# Reading the interface of a minibinder for a sugar-phosphate isomerase

How can a small helical protein hold on to a surface that mixes acidic loops, exposed backbone and aromatic rings? Charged and polar groups are already well served by water, so a binder must offer them equally good partners while fitting the nonpolar surface in between. Our target, a sugar-phosphate isomerase of the RpiB/LacA/LacB family, poses this problem to a 77-residue minibinder. All structures and binding effects here are computed, and experiments would be needed to confirm them.

Target sequence: MKIAVGSDHAGFTFKKTVTDWLERHDYEFDDMGPYNEESVDYPDYARKVAEAVAAQQCDSGILLCGTGIGVSISANKIKGIRAALACNPEFATLARQHNNANIICFSARFTDKATIEQSLHNWFTTDFEGGRHQRRVNKIEPCC

Starting binder: SDELVLERIAYYYRQADRVLKKLRRNPTPEALEFAKALFRHIRRFLEQHEGFAGSEAYRKAAGVVREYEAFAAEAAR

The binder presents two helices. Helix 1 runs past the target's Met1, Asp26, Glu28 and Asp59, while helix 2 faces an aromatic patch and the target's Thr125 and Asp127. Every swap is made in the binder, and each mutant is compared with the baseline, the best design so far.

## The target's Asp26, Asp127 and aromatic patch

What happens when two basic residues change together, in K22R/R40H?

Result: Predicted affinity is lower. Arg22 keeps the salt bridge that Lys22 made with the target's Asp26, but loses the packing against it. Arg40 packed against the target's Asp127 and paired with its charge, whereas the shorter, mostly neutral His40 hardly reaches it. Either loss could matter.

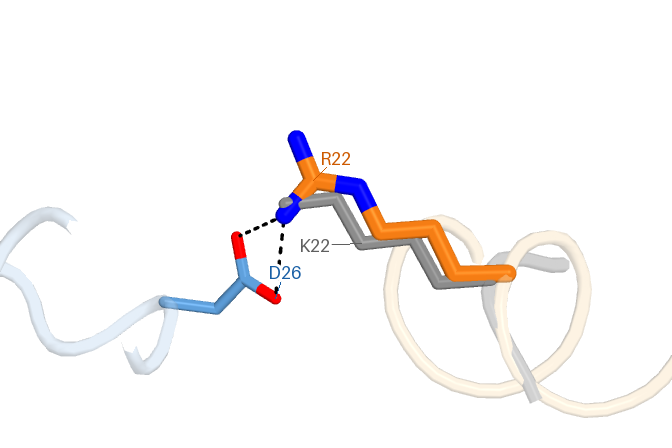
K22R beside the target's Asp26, with the old side chain in gray, the new one in orange and target residues in blue. Each close-up shows one of several predicted models, with close polar atoms joined by dashes; the text goes by what most predictions agree on, which may be fewer bonds.

How does a large aromatic ring fare on helix 2, in R40W?

Result: The predicted effect is strongly negative, and the mutant cannot be placed on the target with confidence. Tryptophan has no positive charge to offer the target's Asp127, so the missing salt bridge is a plausible cause. The starting design remains the baseline.

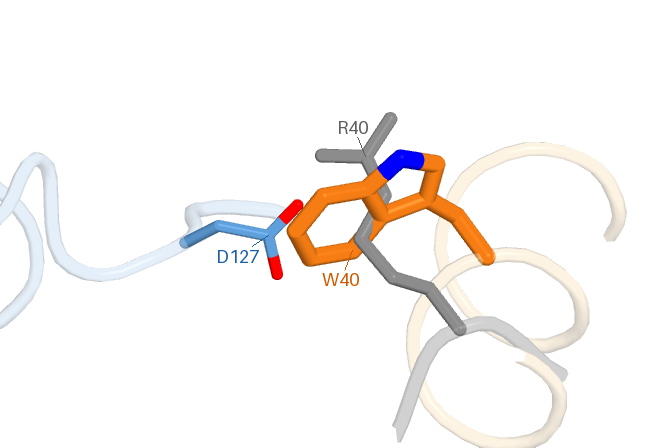
R40W and the target's Asp127.

What do an added charge and an added hydroxyl do, in L4K/F34Y?

Result: This pair is expected to reduce affinity greatly. Position 4 makes no steady contact as leucine or lysine. Phe34 lay against the target's Trp21, His25, Tyr27, His121, Phe124 and Thr125, but Tyr34 keeps only His25. The binder's Gln15 and Arg18 also lose their bonds to the target's Asp26. A hydroxyl may fit this pocket poorly and shift the binder, although neither swap is tested alone.

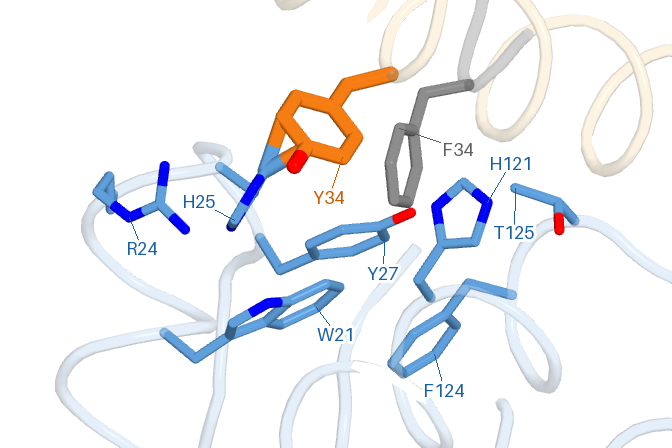
F34Y among the target's Trp21, His25, Tyr27, His121, Phe124 and Thr125.

What about a small polar side chain on helix 1, with R18S?

Result: Predicted affinity is lower than the baseline's. Arg18 formed a salt bridge with the target's Asp26, which serine only grazes. Reaching this acidic loop seems to take length, positive charge or both.

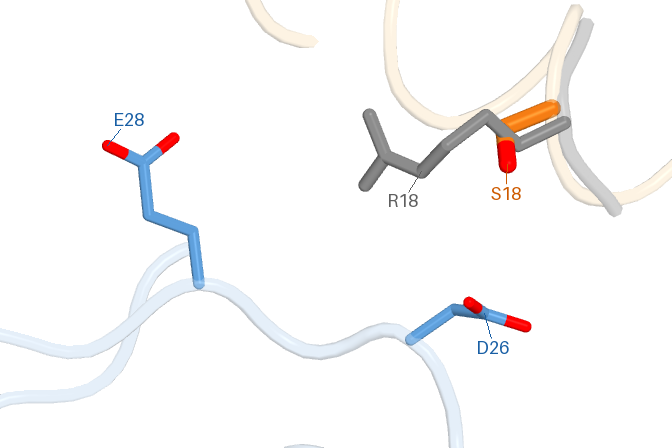
R18S near the target's Asp26 and Glu28.

## Across the target's Asp59, Asp127 and Met1

Where does Y12E/E30H lead, moving a negative charge from helix 2 to helix 1?

Result: The predicted effect is negative. Tyr12 packed on the target's Asp59 and hydrogen-bonded to it. Glu12 finds the backbone of the target's Met1, but brings a like charge close to Asp59, which probably repels it. Position 30 only brushes the target before and after, while the binder's Phe34 loses the target's Trp21, His121 and Thr125. The two swaps cannot be judged separately.

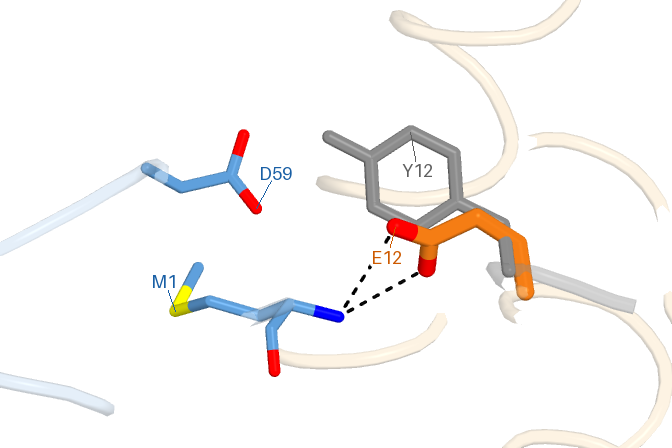
Y12E with the target's Met1 and Asp59.

How does a ring that can donate a hydrogen bond behave, in R40Y?

Result: Predicted affinity is far lower, and no reliable binding arrangement emerges. Histidine, tryptophan and tyrosine all lack arginine's combination of flexible reach and dependable charge, which is probably what the target's Asp127 needs.

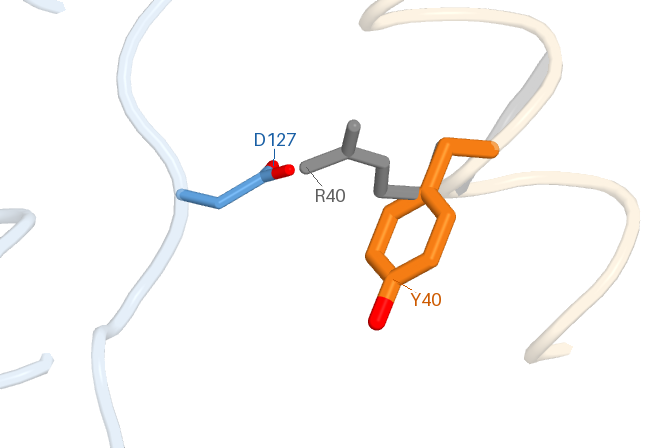
R40Y near the target's Asp127, with the mutant laid onto the earlier design's pose.

What follows from making a leucine on helix 2 acidic, with L38E?

Result: The swap is expected to reduce affinity sharply, and the modelled complex is uncertain. Leu38 made only glancing contact with the target's Met1, so that contact alone hardly explains the drop. A carboxylate may be costly to bury here, or may disturb the binder's own packing.

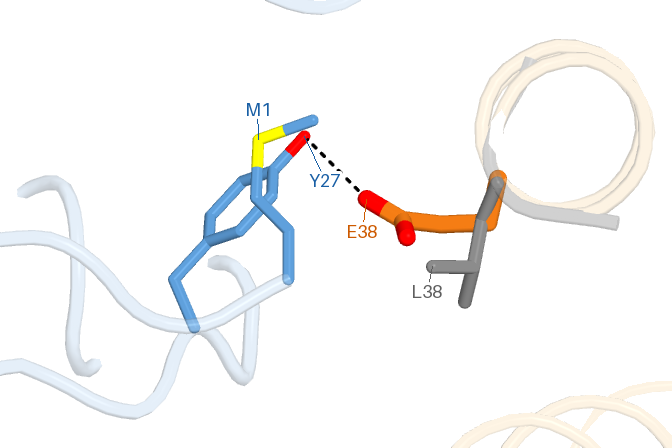
L38E beside the target's Met1 and Tyr27.

## Helix 1 and the target's N-terminus

What comes of Q15H/E50R, with one swap in helix 1 and one in a loop?

Result: Predicted affinity is higher, and this mutant becomes the baseline with both swaps. Gln15 hydrogen-bonded to the backbone of the target's Met1 and Asp26. His15 keeps those bonds and also packs against Met1, Asp26 and Tyr27. The binder's Tyr12 and Leu38 now pack on Met1 too, and Arg18 trades its salt bridge with Asp26 for a hydrogen bond to that residue's backbone.

A compact ring that both bonds and packs is an attractive explanation. Position 50 has no steady target contact either way, but its charge reversal could also contribute near so many acids.

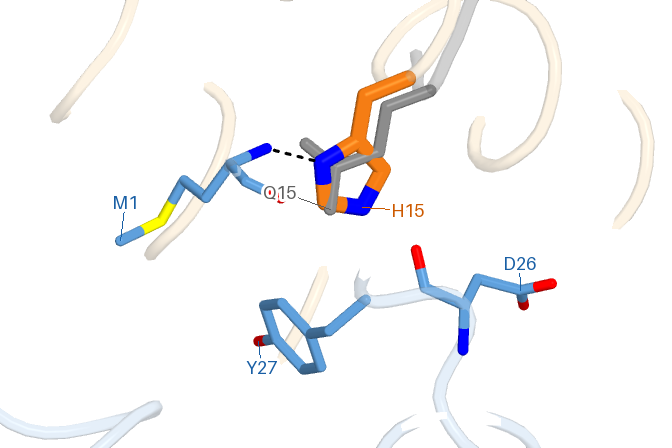
Q15H with the target's Met1, Asp26 and Tyr27.

What does reversing a charge near the start of helix 1 do, in E3R?

Result: Predicted affinity is essentially unchanged, so the swap is not kept. Neither side chain holds a steady contact with the target. The binder's Tyr11 gains a hydrogen bond to the target's Lys2 and stops packing on Met1. Extra positive charge is apparently not enough in itself.

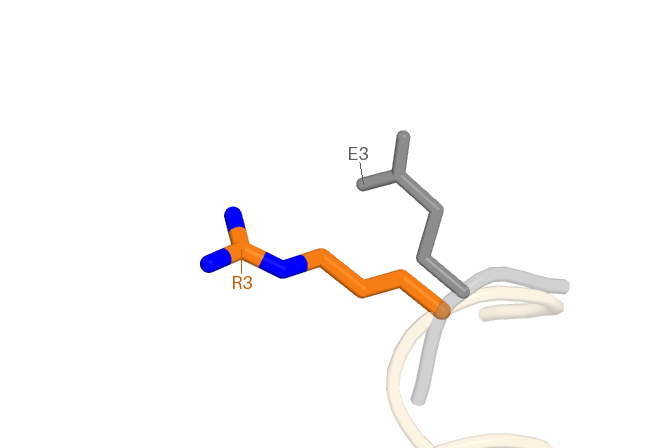
E3R, with no target residue close enough to be drawn.

How does the helix respond to a different pair of side chains, H15Y/R18H?

Result: The predicted effect is heavily negative, with no trustworthy placement of the binder. In the baseline, His15 bonds to the target's Met1 and Asp26 backbone, while Arg18 bonds to the Asp26 backbone and pairs with the target's Glu28. Tyrosine may be too long for the first job and histidine too short for the second, but these remain guesses.

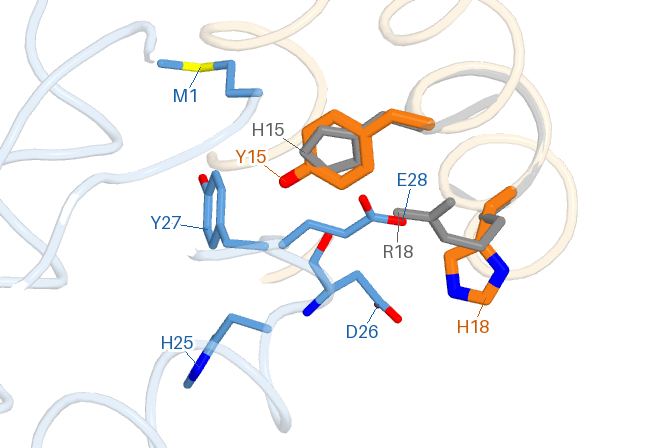
H15Y/R18H near the target's Met1, His25, Asp26, Tyr27 and Glu28, with the mutant laid onto the earlier design's pose.

What if one tyrosine leaves and another arrives, in Y11R/F45Y?

Result: The pair is expected to enhance affinity, and both swaps enter the baseline. Tyr11 packed on the target's Met1 and Lys2, whereas Arg11 packs only on Lys2. Position 45 has no steady contact before or after. These contacts do not explain the gain. Arginine may suit the nearby target acids Glu28 and Asp59, or Tyr45 may act within the binder.

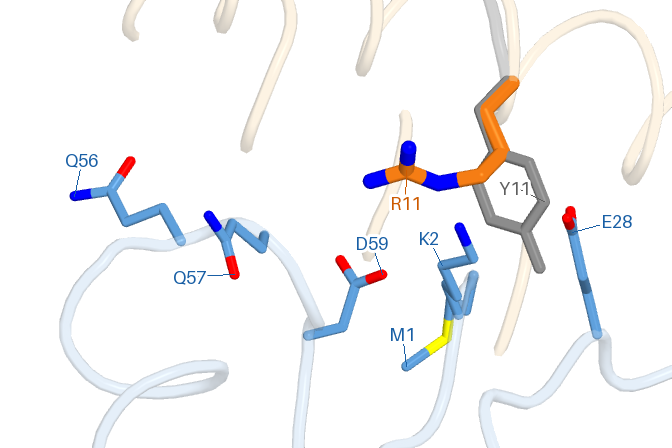
Y11R among the target's Met1, Lys2, Glu28, Gln56 and Asp59.

What about gaining a histidine on one helix and giving one up on the other, R11H/H41M?

Result: Predicted affinity is lower. Yet where Arg11 packed on the target's Lys2, His11 packs on Met1, Lys2 and Glu28, and hydrogen-bonds to Glu28 and the Met1 backbone. Met41 packs on the target's Met1 just as His41 did. A richer set of contacts does not guarantee a better prediction. The lost positive charge may matter, though the methionine could equally be responsible.

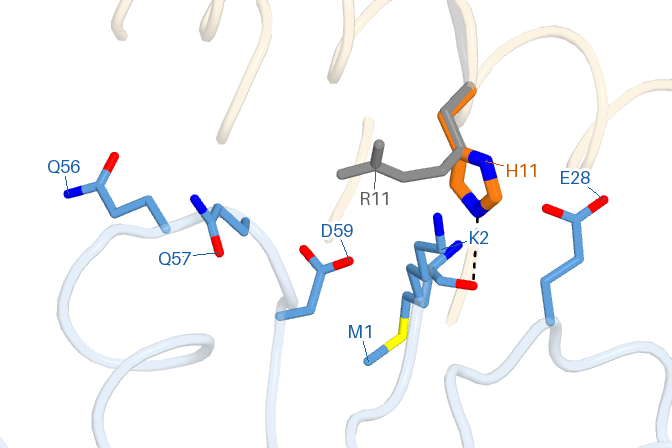
R11H among the target's Met1, Lys2, Glu28, Gln56 and Asp59.

## Around the target's Asp26 loop

What happens with a new acid on helix 1 and a new base on helix 2, V19E/E33K?

Result: Predicted affinity is much lower. Val19 lightly touched the target's Asp26, and Glu19 puts a like charge beside it, while the binder's Lys22 stops packing there. Glu33 hydrogen-bonded to the target's His121 and packed on His121 and Thr125, but Lys33 merely skims His121. Repulsion on one helix and lost contacts on the other may both count.

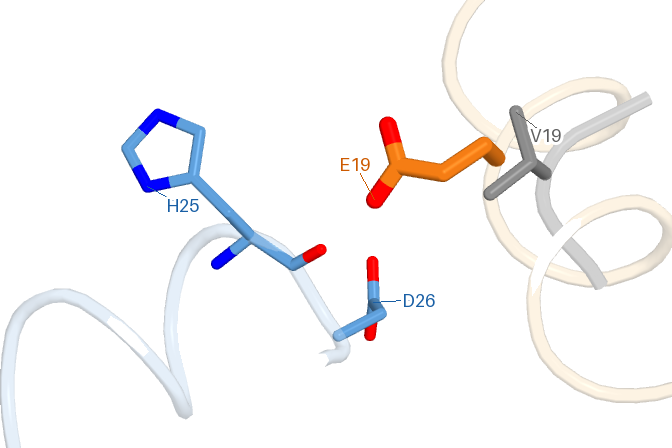
V19E next to the target's His25 and Asp26.

How do two flexible methionines fare, in H15M/L38M?

Result: They are expected to reduce affinity, so the baseline stands. Met15 still packs on the target's Met1 and Tyr27, but cannot make histidine's hydrogen bonds to the Met1 and Asp26 backbone. Met38 gives up leucine's packing on Met1 for a faint touch on Tyr27. Position 15 may need polar atoms as well as packing, though the second swap clouds that inference.

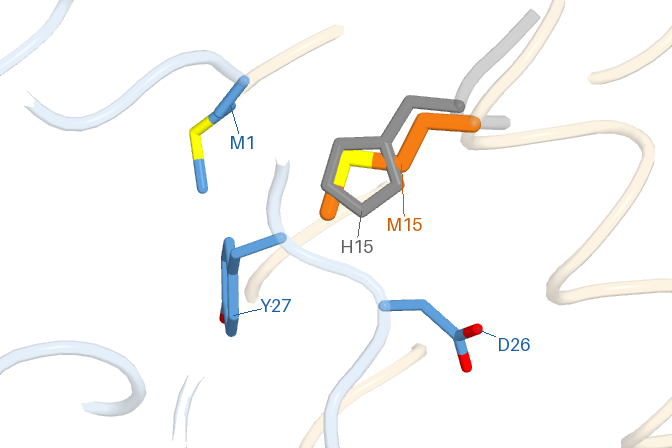
H15M with the target's Met1, Asp26 and Tyr27.

## Helix 2 between the target's Met1 and Asp127

What does a branched, nonpolar side chain do in H41I?

Result: The predicted effect is positive, and Ile41 joins the baseline. His41 packed on the target's Met1, while isoleucine only brushes Met1, Phe124 and Asp127. The binder's Arg11 gains a backbone-to-backbone hydrogen bond with Met1, and Phe34 loses the target's Trp21. Since Ile41 itself touches so little, the benefit may be indirect, perhaps through how the helices settle onto the site.

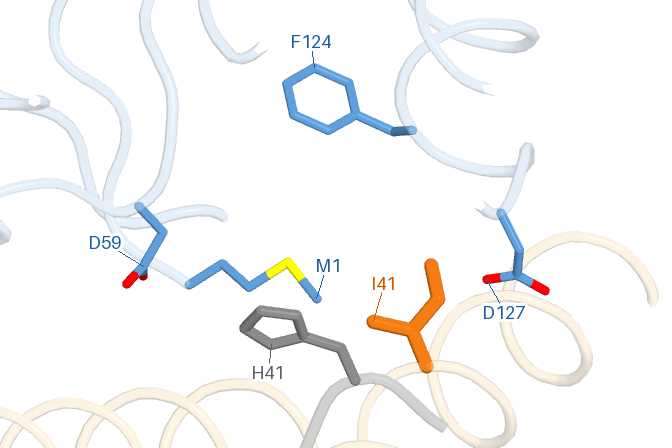
H41I among the target's Met1, Asp59, Phe124 and Asp127.

What about adding a hydroxyl and trimming a carbon, with A37S/I41V?

Result: Predicted affinity is far lower. Ser37 packs on the target's Thr125 as alanine did, and Val41 packs on the target's Met1, which isoleucine only brushed. On helix 1, however, Arg11 loses its hydrogen bonds to the backbone of the target's Met1 and Gln56, and Arg18 loses its salt bridge with Glu28. Small changes on one helix seem able to unseat the other, though we cannot tell which swap does it.

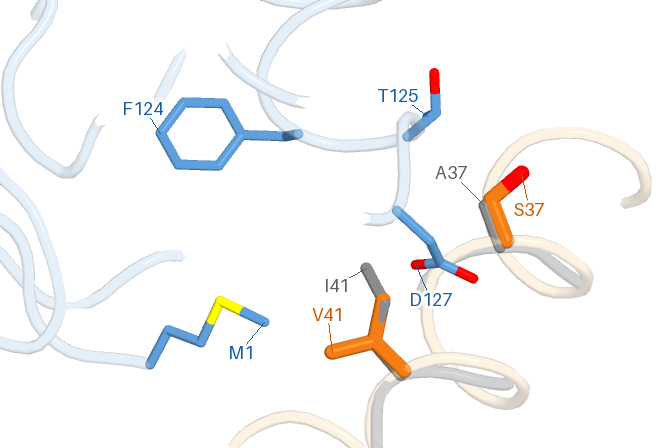
A37S/I41V with the target's Met1, Phe124, Thr125 and Asp127.

## The interface as a whole

The best design carries Y11R/Q15H/H41I/F45Y/E50R. Its predicted affinity is far higher than that of the starting design, and its interface is modelled with confidence.

Final binder: SDELVLERIARYYRHADRVLKKLRRNPTPEALEFAKALFRIIRRYLEQHRGFAGSEAYRKAAGVVREYEAFAAEAAR

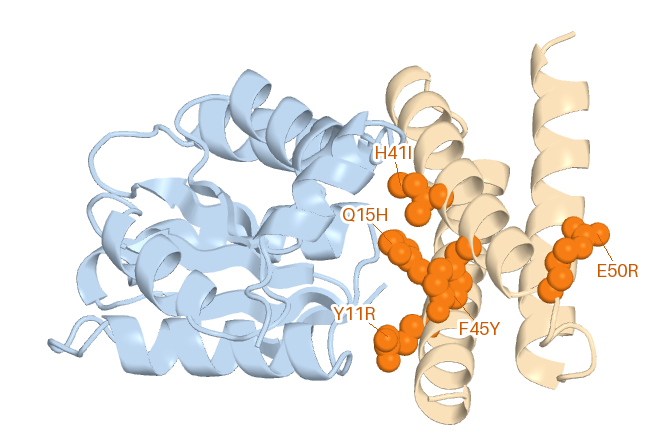
The final complex, with the target in pale blue, the binder in pale orange and side chains that differ from the start as orange spheres.

So what does this target want? The predictions favor long, positive side chains facing its acids. In the final model, Arg8 and Arg11 pair with the target's Asp59, Arg14 and Arg18 with Glu28, Lys22 with Asp26, and Arg40 and Arg44 with Asp127. Single swaps support Arg40 most strongly, followed by Arg18.

Between these charges, the predictions favor a compact hydrogen-bonding ring, His15, against the backbone of the target's Met1, His25 and Asp26. Packing comes from Tyr12 and Leu38 on the target's Met1, Phe34 on His25, Tyr27 and Thr125, and the small Ala37 on Thr125. Isoleucine is preferred at position 41, despite making little direct contact.

The predictions argue against rings at binder position 40, serine at 18 and an acid at 38. On the less certain evidence of paired swaps, they also disfavor acids at 12 and 19, beside the target's own, and added hydroxyls at 34 and 37.